Designing a minibinder against a bacterial DUF6036 domain-containing protein

The binder covers a largely helical surface of its target, a bacterial DUF6036 domain-containing protein, where hydrophobic side chains lie among polar and charged ones.

Target sequence: MKRSQLEHIIRAAGSIADDNELIVLGSASIFAQFPNIPEEFLLSIKADVFPKNKPHMSDIIDGCIGELSPFHESFGYYAHGISPETANNLPDGWDKRLIQIRNENTGGMTGLCLEIHDLIAGKYVSSREKDLQFARLIINHQMVNKTTMLERVEDLRVDAVLKGQIRQKIINDFERSTTEKI

Starting minibinder, 64 residues: QLSEEEKRAIFEQFVKILYGITGSPETYRSGSPPVQKAIDQYLEQFRELVGDDDLLDELRREVQ

This is the structural model for those sequences.
């Protein structure tokens, strides 16, 4: 996926939901801070979105421009309309750190994208192998710093055992990144 | 069986889809082949779902 494809999704989702503010979660949110990241860096062809002011409309976004829709078949990428509860695994304060995308390509719609440390914290909570691989890639490219990552872990709404496991994984992944550079 | 009210609600939703994927008619009218393909597929989906030729013709005029 590339930034122009996310901008198209934001415009389409905003029109469909009649909401000019689209929350963007998941890996596509990276384009707010890194607009020129190479397409091969982000292999996903979907963007996880919900309308901030009309979250009940996320199912309609999913039905209209989601997987296997005419939008997907014609453009090769799609929206994944998600529930706001998907954000429950993010660090407290994530919604106050959102980064905007708004331009002619979004049709004046505002994409509200996760800040990268919140995005990566969420990837460690999900802990699928693809999520951890993405997190390590971001660490290896120095796009997040260790101190901020560890601070965001403390703001996660997970139990103390899981939080400790996540903290240790982050420490190990930063150490591995430093060792492999040598 | 769809009521006239239900057909109108589906029509209004499809207008929003078509404007969202193409932008305004002045900005994305006729555009690239993927845009034309998407329009044709949504019009066919509307035709299958609603089955009302007058509303379908109205929907086509919205994207001209």
């Amino acid at each position: 996926m590339k930034r122009s494809q996310l901008e198209h999704i934001i415009r389409a989702a905003g029109s469909i939901a009649d909401d000019n503010e689209l929350i963007v979660l998941g890996s596509a949110s990276i384009f707010a801070q890194f607009p020129n990241i190479p397409e091969e860096f982000l292999l996903s062809i979907k963007a996880d979105v919900f309308p901030k002011n009309k979250p009940h409309m996320s199912d309609i976004i999913d039905g209209c421009i989601g997987e296997l829709s005419p939008f997907h078949e014609s453009f090769g990428y799609y929206a994944h309309g998600i529930s706001p509860e998907t954000a429950n695994n993010l660090p407290d304060g994530w919604d106050k750190r959102l980064i905007q995308i708004r331009n002619e390509n979004t049709g004046g719609m505002t994409g509200l994208c996760l800040e990268i440390h919140d995005l990566i914290a969420g990837k460690y909570v999900s802990s699928r192998e693809k999520d951890l691989q993405f997190a390590r890639l971001i660490i290896n490219h120095q796009m997040v710093n260790k101190t901020t990552m560890l601070e965001r872990v403390e703001d996660l709404r997970v139990d103390a055992v899981l939080k400790g496991q996540i903290r240790q994984k982050i420490i190990n992944d930063f150490e591995r990144s430093t060792t492999e550079k040598i | 069986q769809l009521s006239e009210e239900e057909k109108r609600a589906i029509f209004e939703q499809f207008v929003k889809i078509l404007y969202g994927i193409t932008g305004s008619p002045e900005t994305y009218r006729s555009g690239s082949p993927p845009v034309q393909k998407a329009i044709d597929q949504y019009l066919e989906q509307f035709r299958e779902l609603v089955g009302d030729d007058d509303l379908l013709d109205e929907l086509r005029r919205e994207v001209q």

All structures and binding effects here come from computation rather than experiment.

Binder helix 1 runs past target H8, R11, S15 and I16, resting I17 against target I16 and C64, and I21 against target F71. After a loop, helix 2 covers target P70, F71, S74 and F75, and its Y42 hydrogen bonds to the target backbone at C64 and F71. Each mutant is compared with the baseline, the best design so far.

The first mutant, G23L, P34E and K37R, is predicted to impair binding greatly. In the loop, L23 finds no lasting contact. On helix 2, R37 forms a salt bridge with target E73, but E34 gives up proline's packing against target F75. Hydrogen bonds from binder Q13, I21 and Q41 also vanish, so the new charge pair comes with losses across the interface.

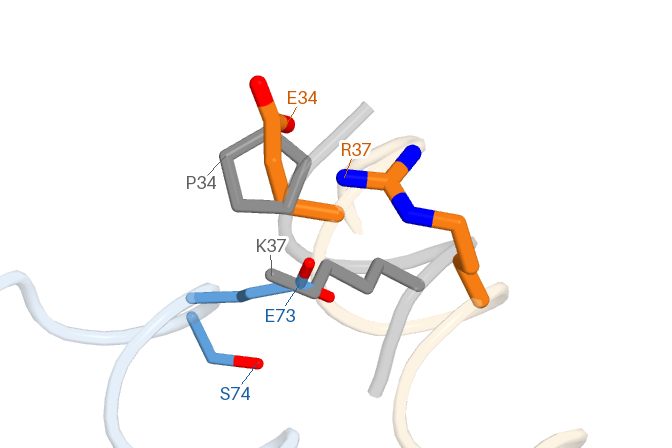
P34E and K37R near target E73 and S74, with the old binder laid onto the new pose, old side chains in gray, new ones in orange and target residues in blue. The close-ups each come from a single predicted structure, whose polar contacts are dashed; the text follows the consensus of the predictions, so the two can differ.

For G23S, K37M and Y42L, predicted binding falls steeply. The binder cannot be placed reliably, so there are no new contacts to read. Leucine lacks the hydroxyl through which Y42 reaches the target backbone, which is one possible cause.

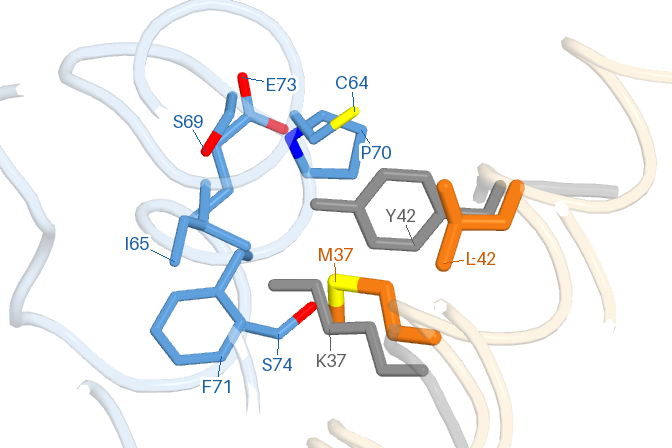
Y42L and K37M with target C64, P70, F71, E73 and S74.

Combining K16N, Q41N and Y42W is also predicted to impair binding severely, and the binder's placement is again uncertain. Asparagine may be too short to keep the bond from Q41 to target S74, and tryptophan, though aromatic, cannot reproduce tyrosine's hydrogen bonding geometry.

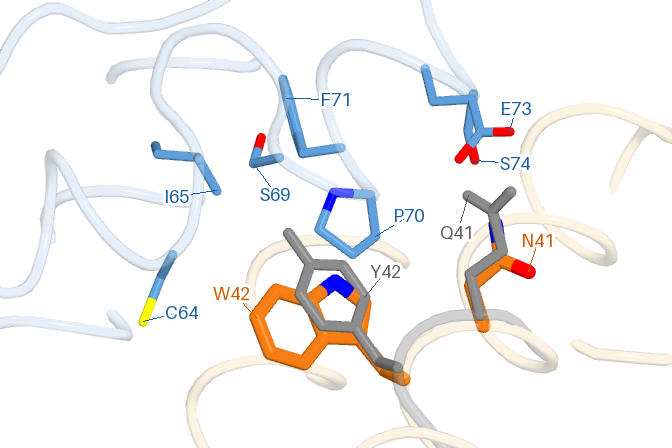
Y42W and Q41N with target C64, P70, F71 and S74.

The mutant Q13L, K16R and S24P is predicted to improve binding. On helix 1, L13 exchanges a hydrogen bond to the backbone of target I16 for packing against target I60 and C64, a nonpolar patch suited to leucine. R16 keeps its backbone bond to target S15 and adds side chain bonds to the backbone of target S15 and I16.

In the loop, P24 settles against target E104, whereas serine had no stable partner. Binder T22, P25 and Y28 gain contacts with target R11, N105 and H8, respectively, perhaps because proline stiffens the loop, although Q41 loses its bond to target S74. The credit cannot be divided, and all three edits enter the baseline.

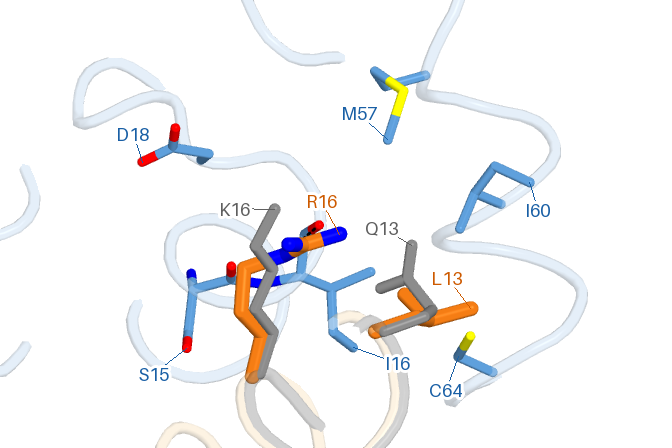
K16R and Q13L with target S15, I16, I60 and C64.

Y19K, P34E and K37R together leave predicted binding about the same, and the baseline stays. On helix 1, K19 loses tyrosine's backbone bond to target R11. E34 keeps contact with target F75, R37 only grazes target E73 and S74, and Q41 regains its bond to target S74. Since P34E and K37R are tolerated here, suspicion in the first mutant falls on G23L, though the backgrounds differ.

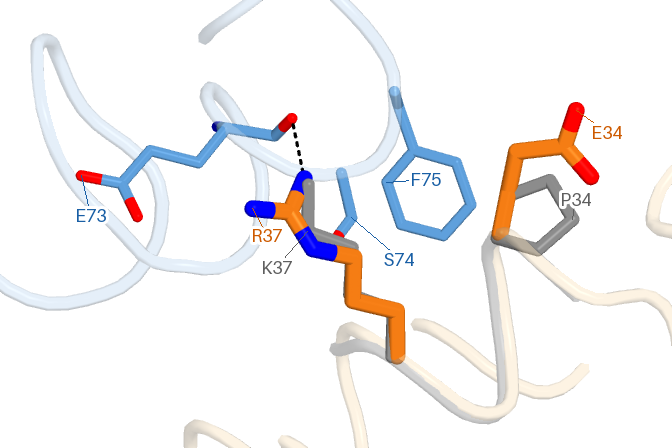
K37R and P34E with target E73, S74 and F75.

With P24Y, V35Y and A38M, binding is predicted to weaken. Y24 leaves target E104 for target S4, H8 and N105. On helix 2, Y35 loses valine's contact with target F75, while M38 packs more widely but loses the backbone bond to target S74. Binder L13, G20 and Y28 lose contacts too, suggesting that the added bulk disturbs the fit.

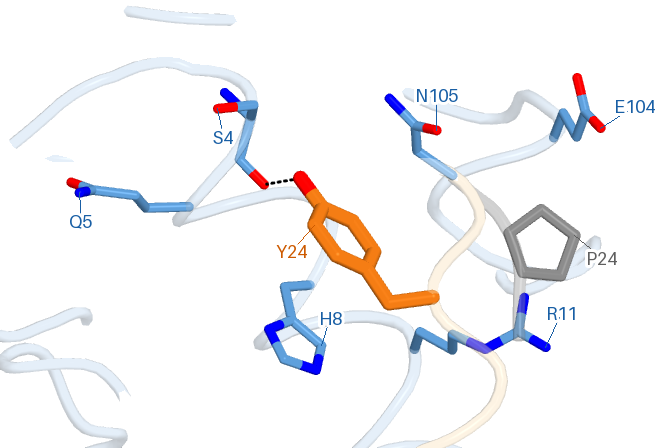
P24Y with target S4, H8, E104 and N105.

R16N, T22Y and Y28Q are predicted to impair binding. N16 retains only its backbone bond to target S15. Both edited loop residues disengage, costing the bond from T22 to target R11, the bonds from Y28 to target S4 and Y77, and that tyrosine's packing on target H8. Any of these losses could contribute.

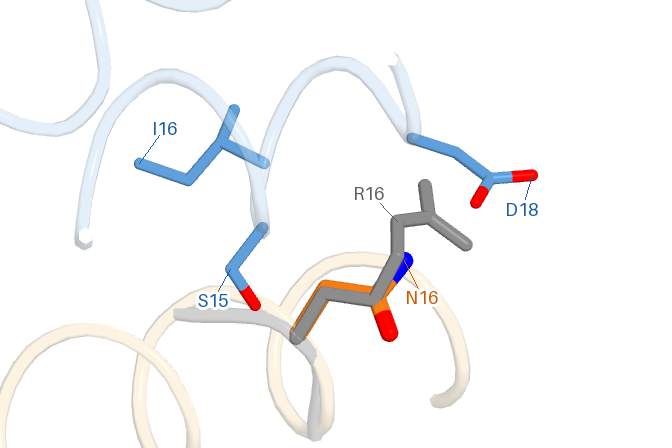
R16N with target S15, I16 and D18.

A large loss of binding is predicted for G20D, P24F and A38Y. D20, on helix 1, adds a hydrogen bond to target S15, and Y38 spreads over target P70, F71, S74 and F75. However, the binder shifts, F24 has no steady partner, and L13 leaves target I60 and C64. Larger side chains in place of glycine and alanine may push the helices out of position.

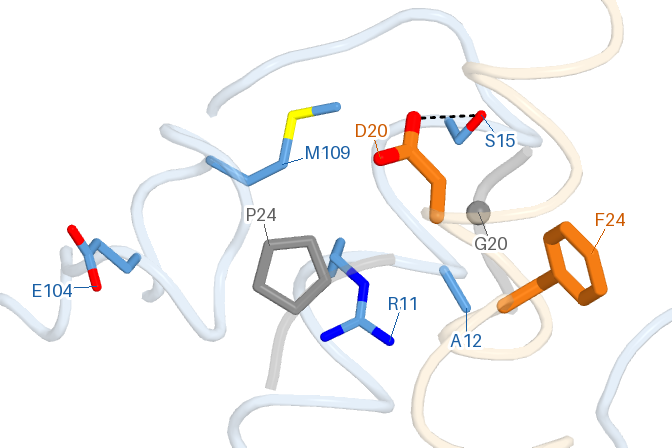
G20D and P24F with target R11, S15 and E104.

G20D, Y28Q and Q41R are likewise predicted to impair binding greatly. D20 again bonds to target S15, and R41 turns a hydrogen bond with target E73 into a salt bridge. Yet Q28 lets go of the target, and binder I21 and T22 lose their backbone bonds to target H8 and R11. The new polar contacts apparently cannot offset the losses around the loop.

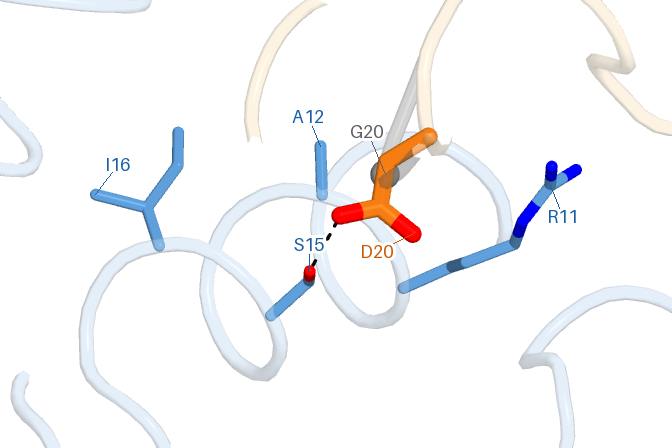
G20D with target R11, A12, S15 and I16.

Predicted binding declines with L13V, G23I and Y28F. The shorter V13 no longer reaches target I60 and hardly meets target C64. I23, like glycine, only brushes target R11. F28 still lies against target H8 but, lacking a hydroxyl, loses the bonds to target S4 and Y77. Even conservative edits can remove the atoms that make a contact.

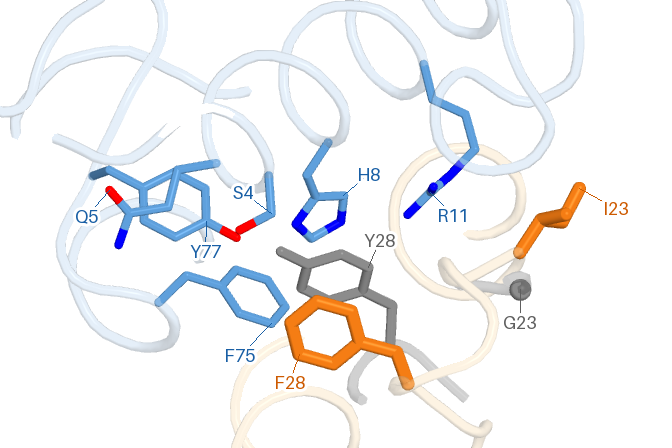
Y28F and G23I with target S4, H8, R11 and Y77.

The mutant R16I, I21V and Q45S is predicted to impair binding severely. Isoleucine cannot make arginine's side chain bonds to the target backbone, and S45 on helix 2 scarcely reaches target P70, where glutamine packed. V21 keeps its contacts and adds target F75. Some hydrogen bonds appear elsewhere, but L13 leaves target C64 and Y42 loses its bond to target F71, so the cost may be spread over both helices.

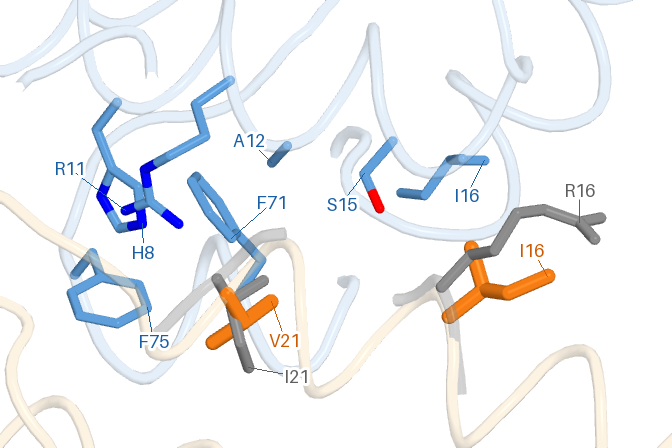
Binder edits I21V and R16I with target H8, S15, I16, F71 and F75.

R16K, P34E and Y42V produce a sharp drop in predicted binding. K16 keeps only the backbone bond to target S15, and V42 touches target P70 but makes none of tyrosine's hydrogen bonds. E34 stays on target F75 and was tolerated before, making the other two edits the likelier causes.

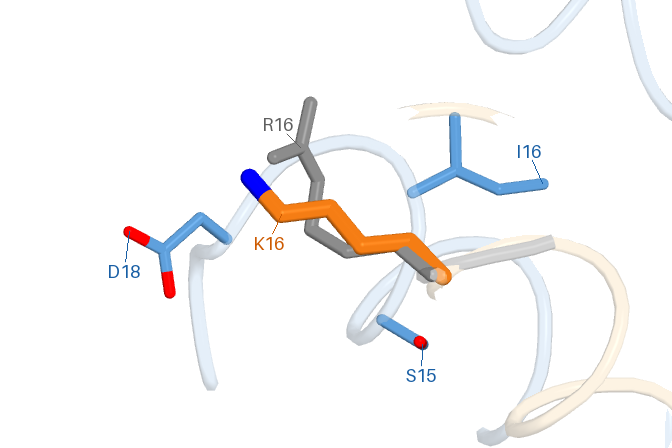
R16K with target S15, I16 and D18.

Together, Y19K, I21L and Q41L are predicted to improve binding. L21 preserves the backbone bond to target H8 and the packing on target F71. L41 stays against target P70 and replaces a hydrogen bond to target E73 with packing, while neighboring Y42 gains packing on target F71. A snugger nonpolar fit may outweigh the backbone bonds to target R11 lost at binder positions 19 and 20. Y19K also appeared in a neutral mutant, which points to the leucines without proving it. All three edits join the baseline.

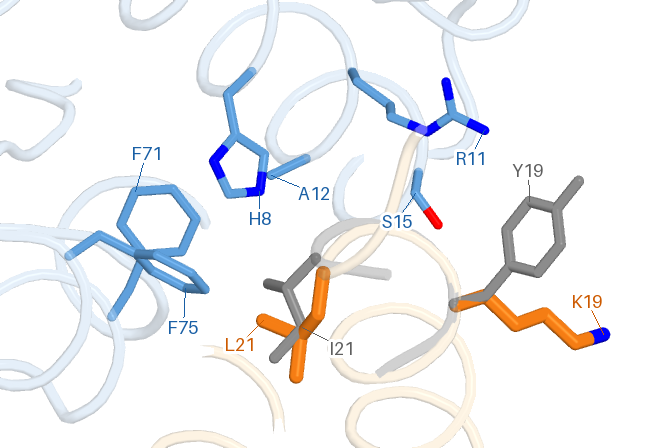
I21L and Y19K with target H8, R11, S15 and F71.

Against this baseline, P24D, P34L and L41V are predicted to impair binding greatly. D24 touches target N105 instead of target E104, possibly repelled by the latter's like charge, and P25 loses target N105. L34 maintains contact with target F75. The shorter V41 no longer reaches target E73, and K37 comes away from target E73 and S74, so both the loop and helix 2 appear to loosen.

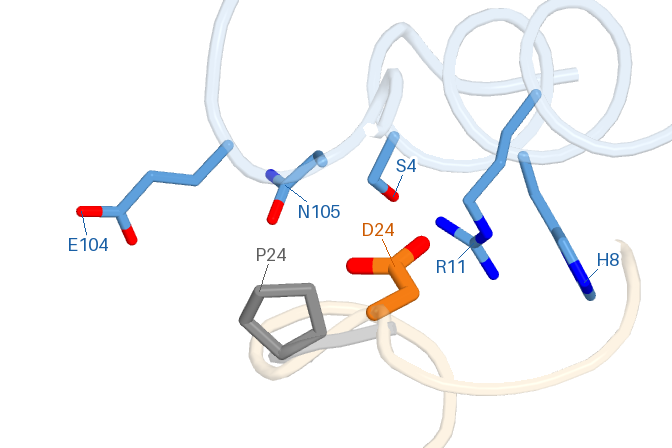
P24D with target R11, E104 and N105.

L13F, K37Y and Y42W give much weaker predicted binding. F13 adds packing on target I16, and Y37 adds a hydrogen bond to target E73. W42 lies against target C64 and P70 but loses target F71 and the bonds to the target backbone, while nearby L41 and Q45 also lose contacts. Replacing the tyrosine is a plausible cause, though it is not isolated.

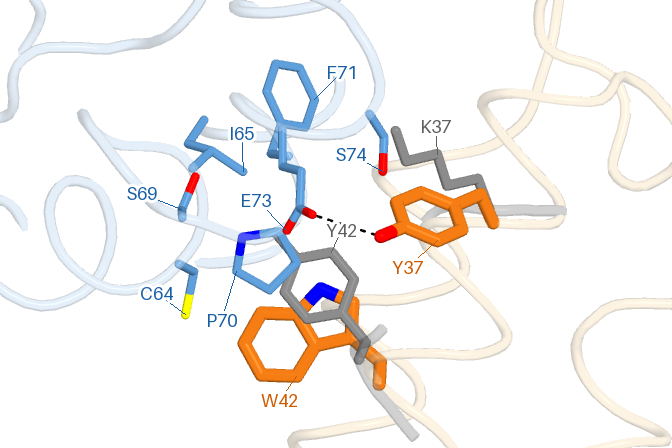
Y42W and K37Y with target C64, P70, F71, E73 and S74.

G23E, V35Y and Y42M are predicted to impair binding severely. No dependable bound arrangement emerges, so contacts cannot explain the result. Methionine has neither tyrosine's ring nor its hydroxyl, but edits at the other two positions have also accompanied earlier losses.

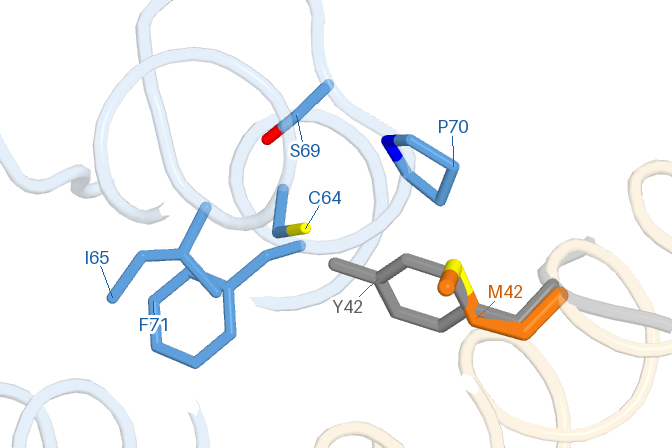
Y42M with target C64, I65, S69, P70 and F71.

The best design carries Q13L, K16R, Y19K, I21L, S24P and Q41L. It is predicted to bind far better than the starting design, and its interface is modelled with confidence.

Final sequence: QLSEEEKRAIFELFVRILKGLTGPPETYRSGSPPVQKAIDLYLEQFRELVGDDDLLDELRREVQ

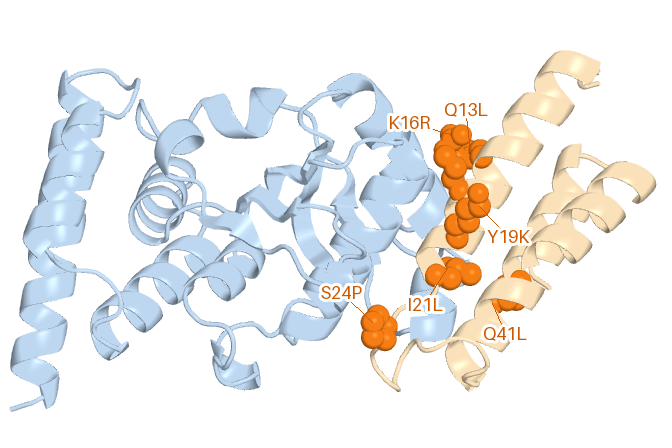
The whole final complex, with the target in pale blue, the binder in pale orange and side chains that differ from the start as orange spheres.

Because the edits come in groups, what this target wants at each position remains an inference. On binder helix 1, the predictions favor leucine at 13 against target I60 and C64, beside the unchanged I17, arginine at 16 to reach the target backbone, and leucine at 21 against target F71. In the loop, they favor proline at 24 by target E104 and tyrosine at 28, with its ring on target H8 and its hydroxyl toward target S4. On helix 2, they favor leucine at 41, compact residues at 35 and 38 over target F75, and especially tyrosine at 42, which combines packing with hydrogen bonds to the target backbone. Every mutant lacking that tyrosine is predicted to bind far worse.

The predictions argue against replacing binder G20 or G23, adding bulk at 35 or 38, and shortening the side chains at 13, 16 or 41. They favor keeping both helices and the loop seated together over gaining a salt bridge or extra packing at one spot.